The target is a DUF4160 domain-containing protein from Cyanophyceae, or possibly one domain of it: MPTILYIRGWRLFFYSNEGTEPIHIHAQKAEKDCKYWLNVASYEIQEAYSYNMSGKDTREVRKIILQNFDDIVEEWERVFGGQ

The starting binder is a nanobody, numbered sequentially along its chain: QVQLQESGGGLVMTGGSLRLSCAVSGRTLGVAATAWFRQAPGKEREFVSGMRYVRGRTYSADSVKDRFTISRDKTKNTVYLQMNSLKPEDTAVYYCAAKFASRGRDVEPEEKYGYWGQGTQVTVSS

Backbone model:
Amino acid sequence: MPTILYIRGWRLFFYSNEGTEPIHIHAQKAEKDCKYWLNVASYEIQEAYSYNMSGKDTREVRKIILQNFDDIVEEWERVFGGQ
Amino acid sequence: QVQLQESGGGLVMTGGSLRLSCAVSGRTLGVAATAWFRQAPGKEREFVSGMRYVRGRTYSADSVKDRFTISRDKTKNTVYLQMNSLKPEDTAVYYCAAKFASRGRDVEPEEKYGYWGQGTQVTVSS
Repeated sequence: MPTILYIRGWRLFFYSNEGTEPIHIHAQKAEKDCKYWLNVASYEIQEAYSYNMSGKDTREVRKIILQNFDDIVEEWERVFGGQ
Repeated sequence: QVQLQESGGGLVMTGGSLRLSCAVSGRTLGVAATAWFRQAPGKEREFVSGMRYVRGRTYSADSVKDRFTISRDKTKNTVYLQMNSLKPEDTAVYYCAAKFASRGRDVEPEEKYGYWGQGTQVTVSS
């Protein structure tokens, strides 16, 4: 599973077997875990789930995802679009 | 399910201009590119112009790149094709199409596009 970013202790990545799902990103830090859908048309994200996340954790991870939105989309296209 | 609706086609004189619109709606999560294709009578459908939403990158076929411009209004989720200096050989049914990011970065191969509009007729008279 390719790692997209490591920033402020958060690992952002894709699972290799989820390429048929709508574009999304997983983020993990210690026991904290979350998944966000990326709406490429509107440049918005929507929580799919979170585990063991505080409100502060959520604000931080959302900021990281939005600040890196374009790079995440390009990496998804590279990883899953090579067929 | 993604819905695409073209508008703006019609009859125009050689040298004239038209602006086609493609409204994109429905389950648009993951849609990352919109493109225009056209099919003239008796010919295969061909790529005209496409846009990847990320960084607004645009691509056009060599035959139209100096005359046609693709653009997008993010607030209306609508993609436009501005067609200038029209010629009789531009006469065709024009289709807009959308694809998911999972289908890759290439905008030209029509087989990568999973959702298509019904088409709009453009007729260029001499």

The site has two sides. On one, the nanobody's CDR1 loop meets the target's Pro22 and its strand and loop from Trp37 to Ala41. On the other, CDR2 and CDR3 face an acidic helix carrying Asp70, Asp71, Glu74 and Glu77. All structures and changes in binding here are computed, not measured. Substitutions are always in the binder, and each variant is compared with the current lead, initially the starting design.

We begin with leucine 29 to methionine and glycine 104 to aspartate. Leu29, in CDR1, rests on the target's Pro22, Trp37 and Asn39, while Gly104, in CDR3, grazes its Glu77 and Gly81. The pair appears highly detrimental to predicted binding. No reliable pose emerges. Aspartate could be repelled by Glu77, though methionine may also fit poorly.

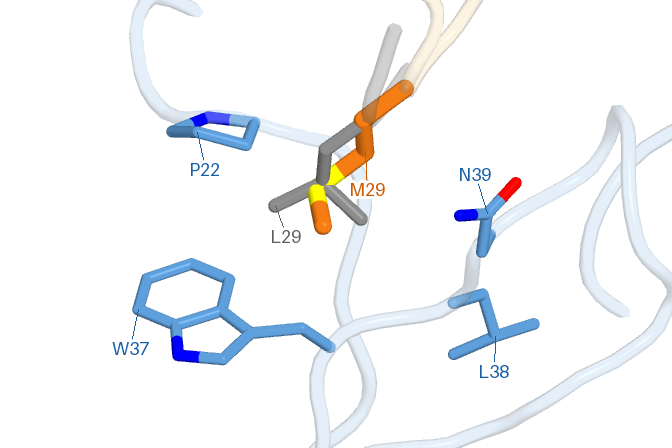
Leucine 29 to methionine beside target Pro22, Trp37, Leu38 and Asn39, with the old side chain gray, the new one orange and the target blue. In every panel, a dashed line is a polar contact in that particular model; the text counts only contacts that most of the models share.

Next come alanine 101 to valine and glycine 104 to isoleucine, both in CDR3. Ala101 lightly touches the target's Ile23, Trp76 and Glu77. These may render the binder far less potent in the prediction. Its placement becomes uncertain, perhaps because branched side chains need more room than this loop has.

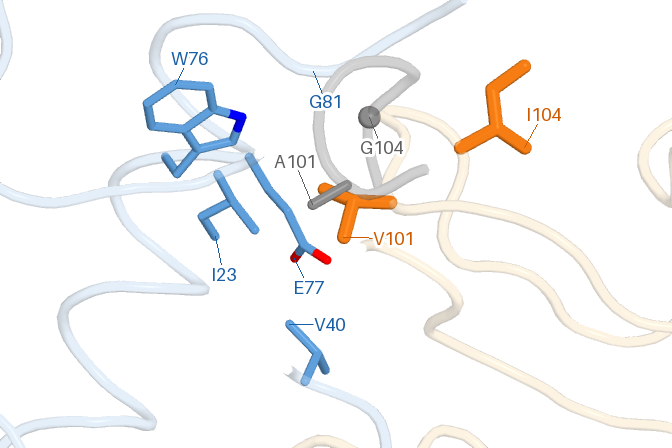
Alanine 101 to valine and glycine 104 to isoleucine, with target Ile23, Val40, Trp76, Glu77 and Gly81.

Leucine 29 to isoleucine is paired with arginine 52 to threonine, at a CDR2 residue that forms a salt bridge with the target's Glu77. Predicted binding goes down sharply, with no dependable pose. Threonine cannot replace the charge, and isoleucine branches closer to the backbone than leucine; either could matter.

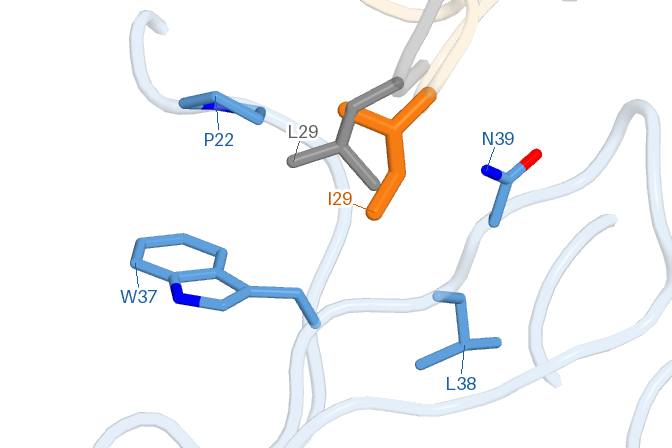
Leucine 29 to isoleucine, laid onto the earlier pose, with target Pro22, Trp37, Leu38 and Asn39.

Alanine 32 to asparagine and tyrosine 53 to glycine alter residues that both lie against the target's Val40, with Tyr53 also covering Ala41. Owing to this pair, the modelled complex weakens greatly. The pose is unresolved. Losing a ring and adding a polar amide probably both suit this nonpolar patch badly.

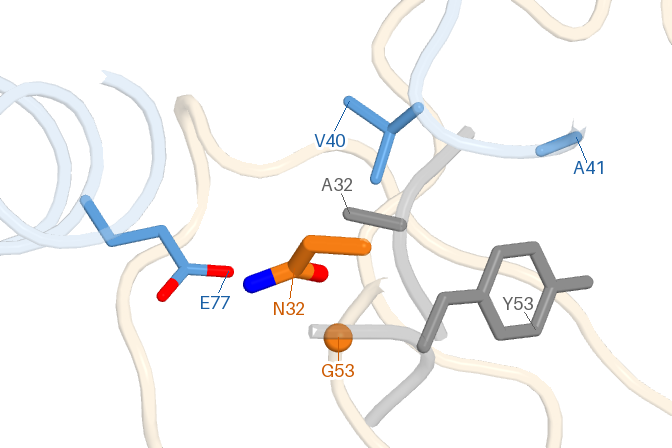
Tyrosine 53 to glycine and alanine 32 to asparagine, laid onto the earlier pose, with target Val40, Ala41 and Glu77.

Threonine 28 to isoleucine changes a CDR1 residue that just brushes the target's Asn39. It appears inconsequential for predicted binding and is not kept. Isoleucine brushes Ala41 instead, apparently trading one marginal contact for another.

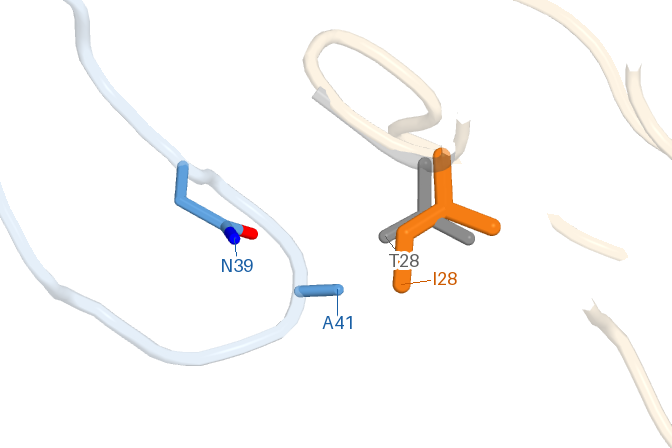
Threonine 28 to isoleucine, with target Asn39 and Ala41.

Threonine 28 to isoleucine returns alongside valine 54 to isoleucine. Val54, in CDR2, sits against the target's Asp70, Val73 and Glu74. Together they may render the binder more potent, by prediction, and this becomes the current lead. Ile54 keeps the same partners, and the binder's Leu29 gains a backbone-to-backbone hydrogen bond with the target's Val40. Since Ile28 alone changed little, Ile54 probably helps by filling space against the helix, although the two could cooperate.

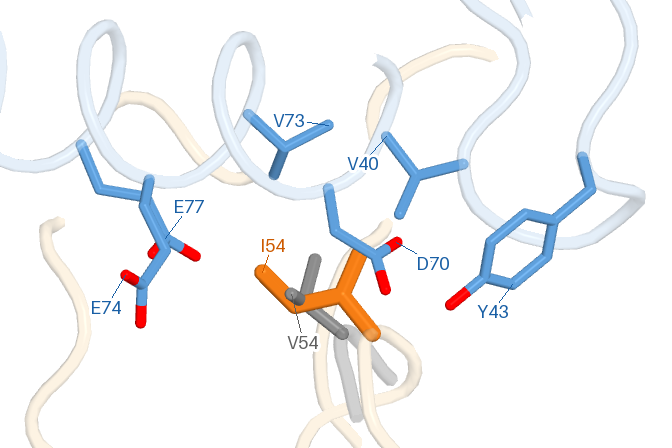
Valine 54 to isoleucine, with target Val40, Tyr43, Asp70, Val73, Glu74 and Glu77.

Now glycine 30 to serine joins tyrosine 53 to histidine. Gly30 skims the target's Ile23; Tyr53, besides covering Val40 and Ala41, has a backbone hydrogen bond to the target's Tyr43 in this lead. Expected binding drops steeply, and no trustworthy pose is found. Serine might constrain CDR1, or the smaller, more polar histidine might cover the patch poorly.

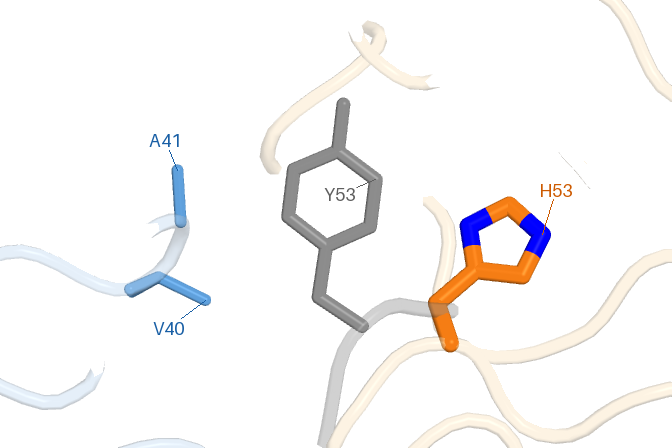
Tyrosine 53 to histidine, with target Val40 and Ala41.

Leucine 29 to phenylalanine comes with isoleucine 54 to valine, altering the contacts with the target's Trp37 strand and its helix. With these, the computed complex weakens greatly. Phe29 packs against Pro22, Trp37, Leu38 and Asn39, but its backbone bond to Val40 is gone, as is a hydrogen bond from the binder's Ser102 to the target's Trp76. The ring may displace the binder, while Val54, despite keeping its partners, undoes the earlier enlargement.

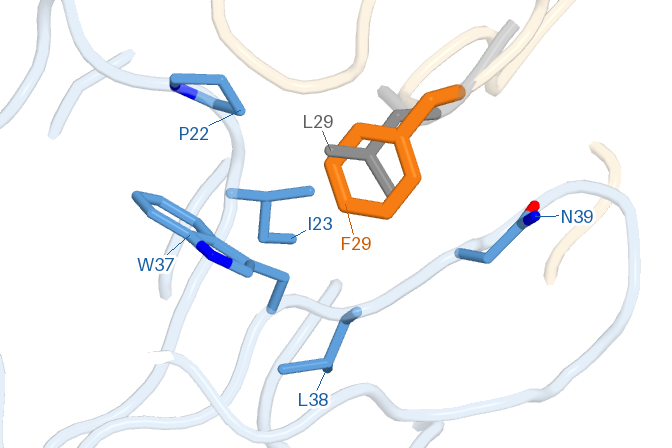
Leucine 29 to phenylalanine, with target Pro22, Ile23, Trp37, Leu38 and Asn39.

Threonine 34 to serine and glycine 56 to serine change CDR1 and CDR2 residues with no lasting target contact. The pair appears beneficial to predicted binding, and both join the current lead. Neither serine makes a steady contact, so the interface offers no direct explanation.

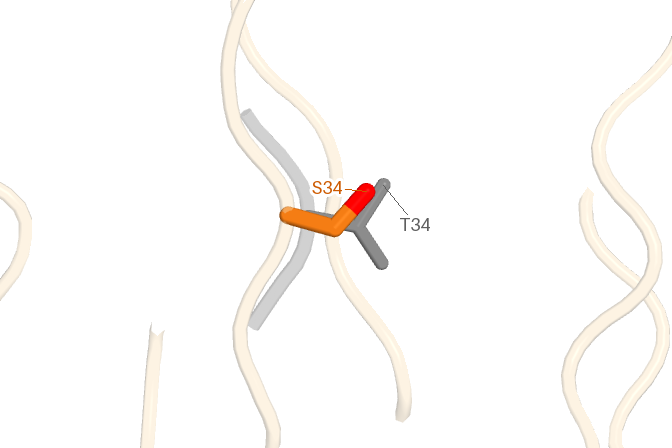
Threonine 34 to serine, with no target residue close enough to draw.

Isoleucine 54 to valine, on the helix, is next combined with serine 102 to tyrosine, at the CDR3 residue bonded to the target's Trp76. The prediction is that they may leave the binder much less potent. It finds no settled pose. Tyrosine's hydroxyl sits much farther out than serine's and may miss Trp76, but the valine could contribute too.

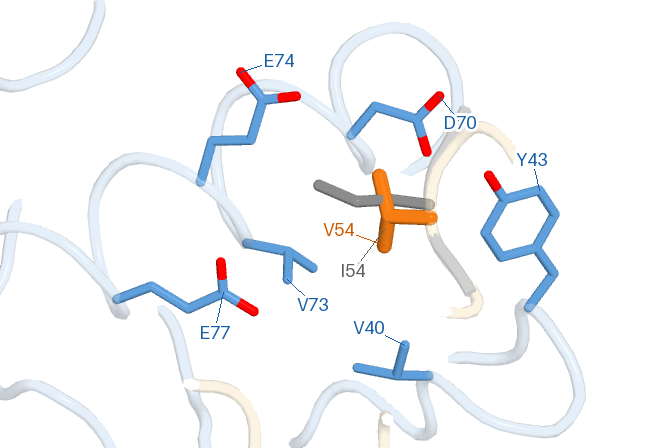
Isoleucine 54 to valine, with target Val40, Tyr43, Asp70, Val73, Glu74 and Glu77.

Arginine 105 to histidine changes a CDR3 residue that now forms a salt bridge with the target's Glu74 and leans on Glu77. Predicted binding goes down. Histidine still meets Glu77 but loses the bridge, probably because it is shorter and mostly uncharged.

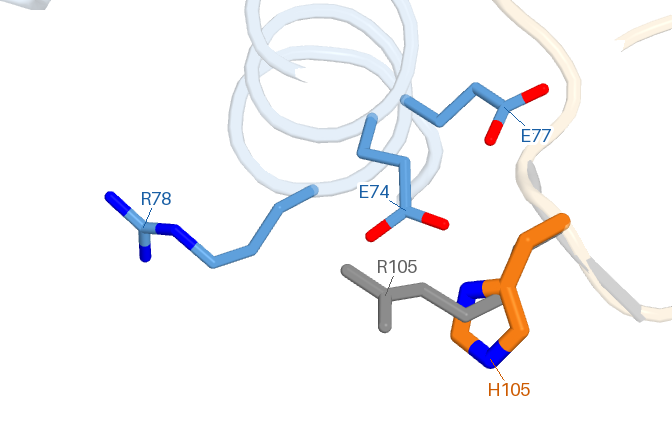
Arginine 105 to histidine, with target Glu74, Glu77 and Arg78.

Phenylalanine 100 to leucine involves a CDR3 residue without steady target contact. Owing to it, the modelled complex strengthens, and the variant becomes the current lead. Leu100 also stays off the target, but the binder's Ile28 now packs against the target's Ala41, suggesting an indirect adjustment of the loops.

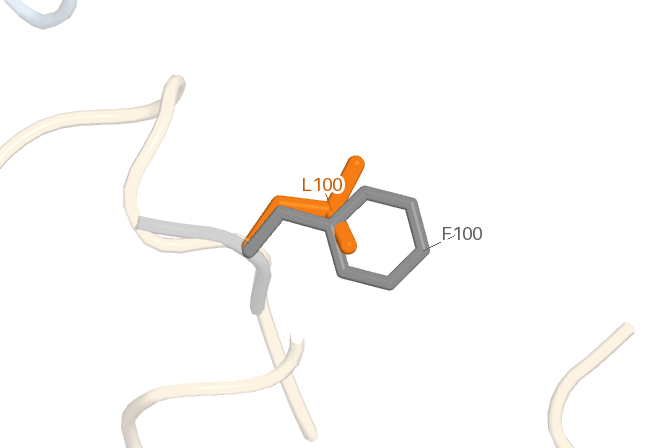
Phenylalanine 100 to leucine, with no target residue near enough to show.

Tyrosine 53 to phenylalanine and serine 102 to alanine each remove a hydroxyl, from the residues meeting the target's Val40 and Ala41, and its Trp76, respectively. This appears detrimental to predicted binding. Phe53 keeps Ala41 and makes a backbone hydrogen bond to Tyr43 but loses Val40. Ala102 cannot make serine's hydrogen bond and only grazes Gly19, Trp76, Phe80 and Gly81. Either loss could explain the decline.

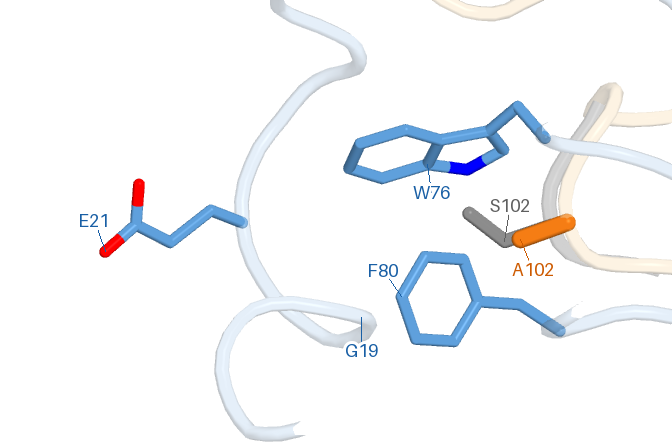
Serine 102 to alanine, with target Gly19, Glu21, Trp76 and Phe80.

Isoleucine 54 to tyrosine again alters the contact with the target's Asp70, Val73 and Glu74. It may render the binder far less potent than the current lead, as computed. No convincing pose remains, suggesting that a space that suits isoleucine cannot take a large ring.

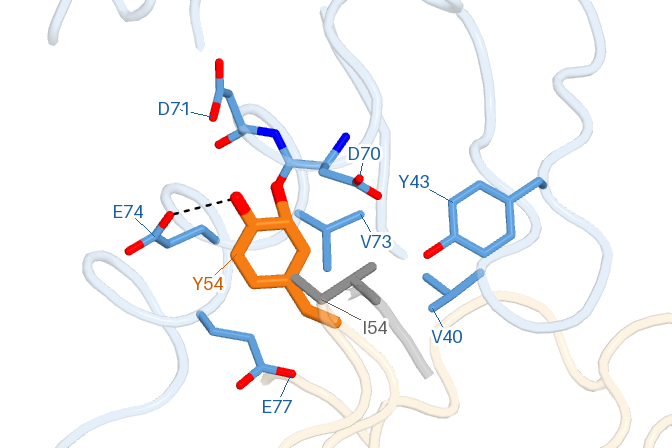
Isoleucine 54 to tyrosine, with target Val40, Tyr43, Asp70, Asp71, Val73, Glu74 and Glu77.

Valine 31 to tyrosine accompanies lysine 112 to threonine. Val31, in CDR1, brushes the target's Val40 and Ala41, and Lys112, in CDR3, hydrogen-bonds to the backbone of its Gln83. Expected binding falls a long way. Tyr31 adds bulk with no closer contact, and Thr112 loses the bond, probably for lack of reach. Their effects cannot be separated.

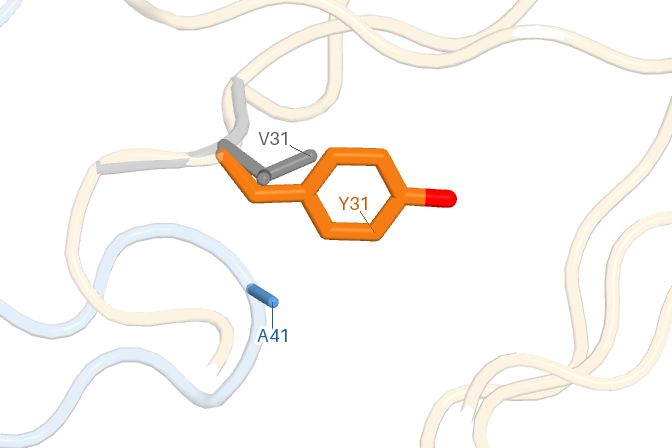
Valine 31 to tyrosine, with target Ala41.

Glycine 30 to asparagine puts a side chain where CDR1 skims the target's Ile23. As a result, the predicted complex weakens greatly. Asn30 packs against Pro22 and Ile23 and hydrogen-bonds to the Ile23 backbone, yet the binder's Leu29 loses the target's Trp37 and Leu38, and Ser102 loses Trp76. A side chain here seems to push the binder off more valuable contacts.

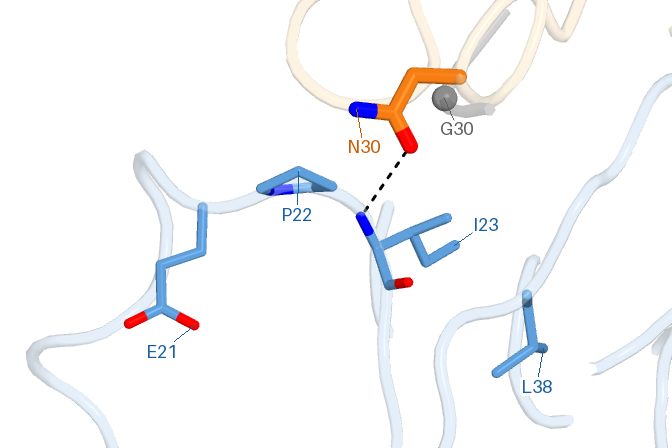
Glycine 30 to asparagine, with target Glu21, Pro22, Ile23 and Leu38.

Glycine 30 to valine is tried with arginine 55 to lysine. Arg55, in CDR2, lies against the target's Asp70 and forms salt bridges with Asp71 and Glu74. The pair appears strongly detrimental to modelled binding, and the pose is uncertain. Crowding at position 30 could suffice, though lysine, while still positive, may span the carboxylates less well.

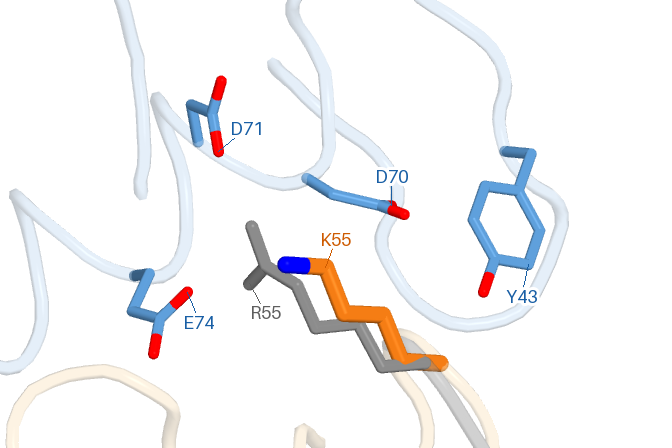
Arginine 55 to lysine, with target Tyr43, Asp70, Asp71 and Glu74.

Valine 31 to lysine, beside the target's Val40 and Ala41, comes with arginine 52 to histidine, where the arginine now bridges Glu74 and Glu77. These may make the binder much less potent in the prediction. There is no reliable pose. The variant adds charge near a nonpolar patch and removes it from an acidic one, and either could be costly.

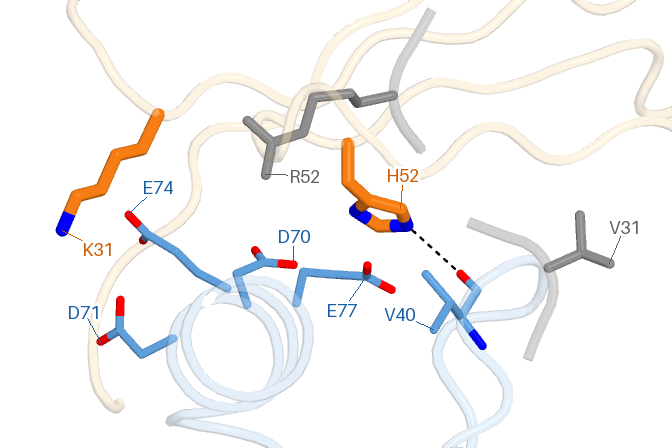
Arginine 52 to histidine and valine 31 to lysine, with target Val40, Asp70, Asp71, Glu74 and Glu77.

Isoleucine 28 to valine trims the residue on the target's Ala41, while arginine 55 to leucine replaces the partner of Asp71 and Glu74. Predicted binding goes down sharply. Val28 holds on to Ala41, but Leu55 only grazes Tyr43, Asp70 and Glu74, and the binder's Ser102 loses its bond to Trp76. The missing salt bridges are the likelier cause, though neither substitution is tested alone.

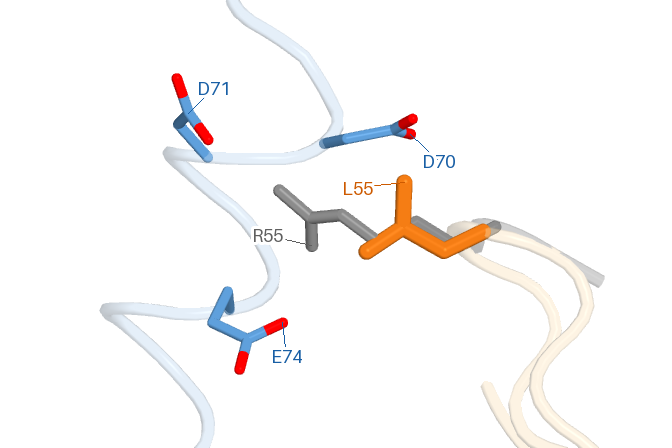
Arginine 55 to leucine, with target Asp70, Asp71 and Glu74.

The best design overall carries Ile28, Ser34, Ile54, Ser56 and Leu100. It has a confidently modelled interface and is predicted to bind far better than the start: QVQLQESGGGLVMTGGSLRLSCAVSGRILGVAASAWFRQAPGKEREFVSGMRYIRSRTYSADSVKDRFTISRDKTKNTVYLQMNSLKPEDTAVYYCAAKLASRGRDVEPEEKYGYWGQGTQVTVSS

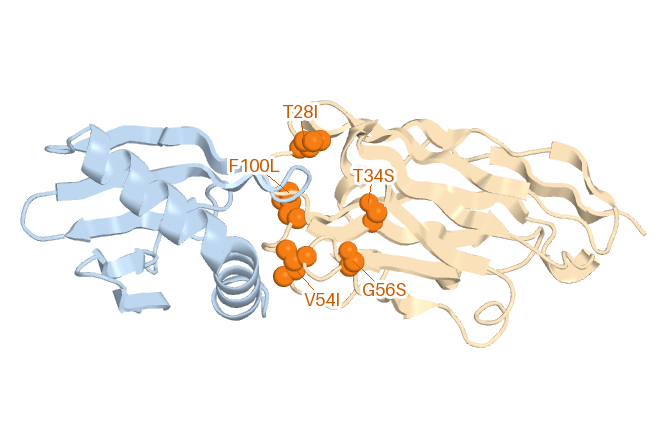
The final complex, with the target pale blue, the binder pale orange and side chains that differ from the start as orange spheres.

For this target, the predictions favor arginines at binder positions 52, 55 and 105 facing the acidic helix, with isoleucine at 54 against Val73. On the other side they favor close, largely nonpolar packing: Leu29 against the target's Pro22 and Trp37, Ala32 and Tyr53 on Val40, and Ile28 on Ala41. The binder's Ser102 and Lys112 supply hydrogen bonds to Trp76 and Gln83, and its framework Arg72 and Lys74 meet Ala41 and Ser42. Modest changes off the interface, such as Leu100, can also help.

The clearest things to avoid are asparagine, and probably any side chain, at position 30, tyrosine at 54 and the loss of charge at 105. With less certainty, because those substitutions came in pairs, the predictions also disfavor replacing Leu29, Arg52, Tyr53 or Arg55 and enlarging positions 31, 101, 102 or 104.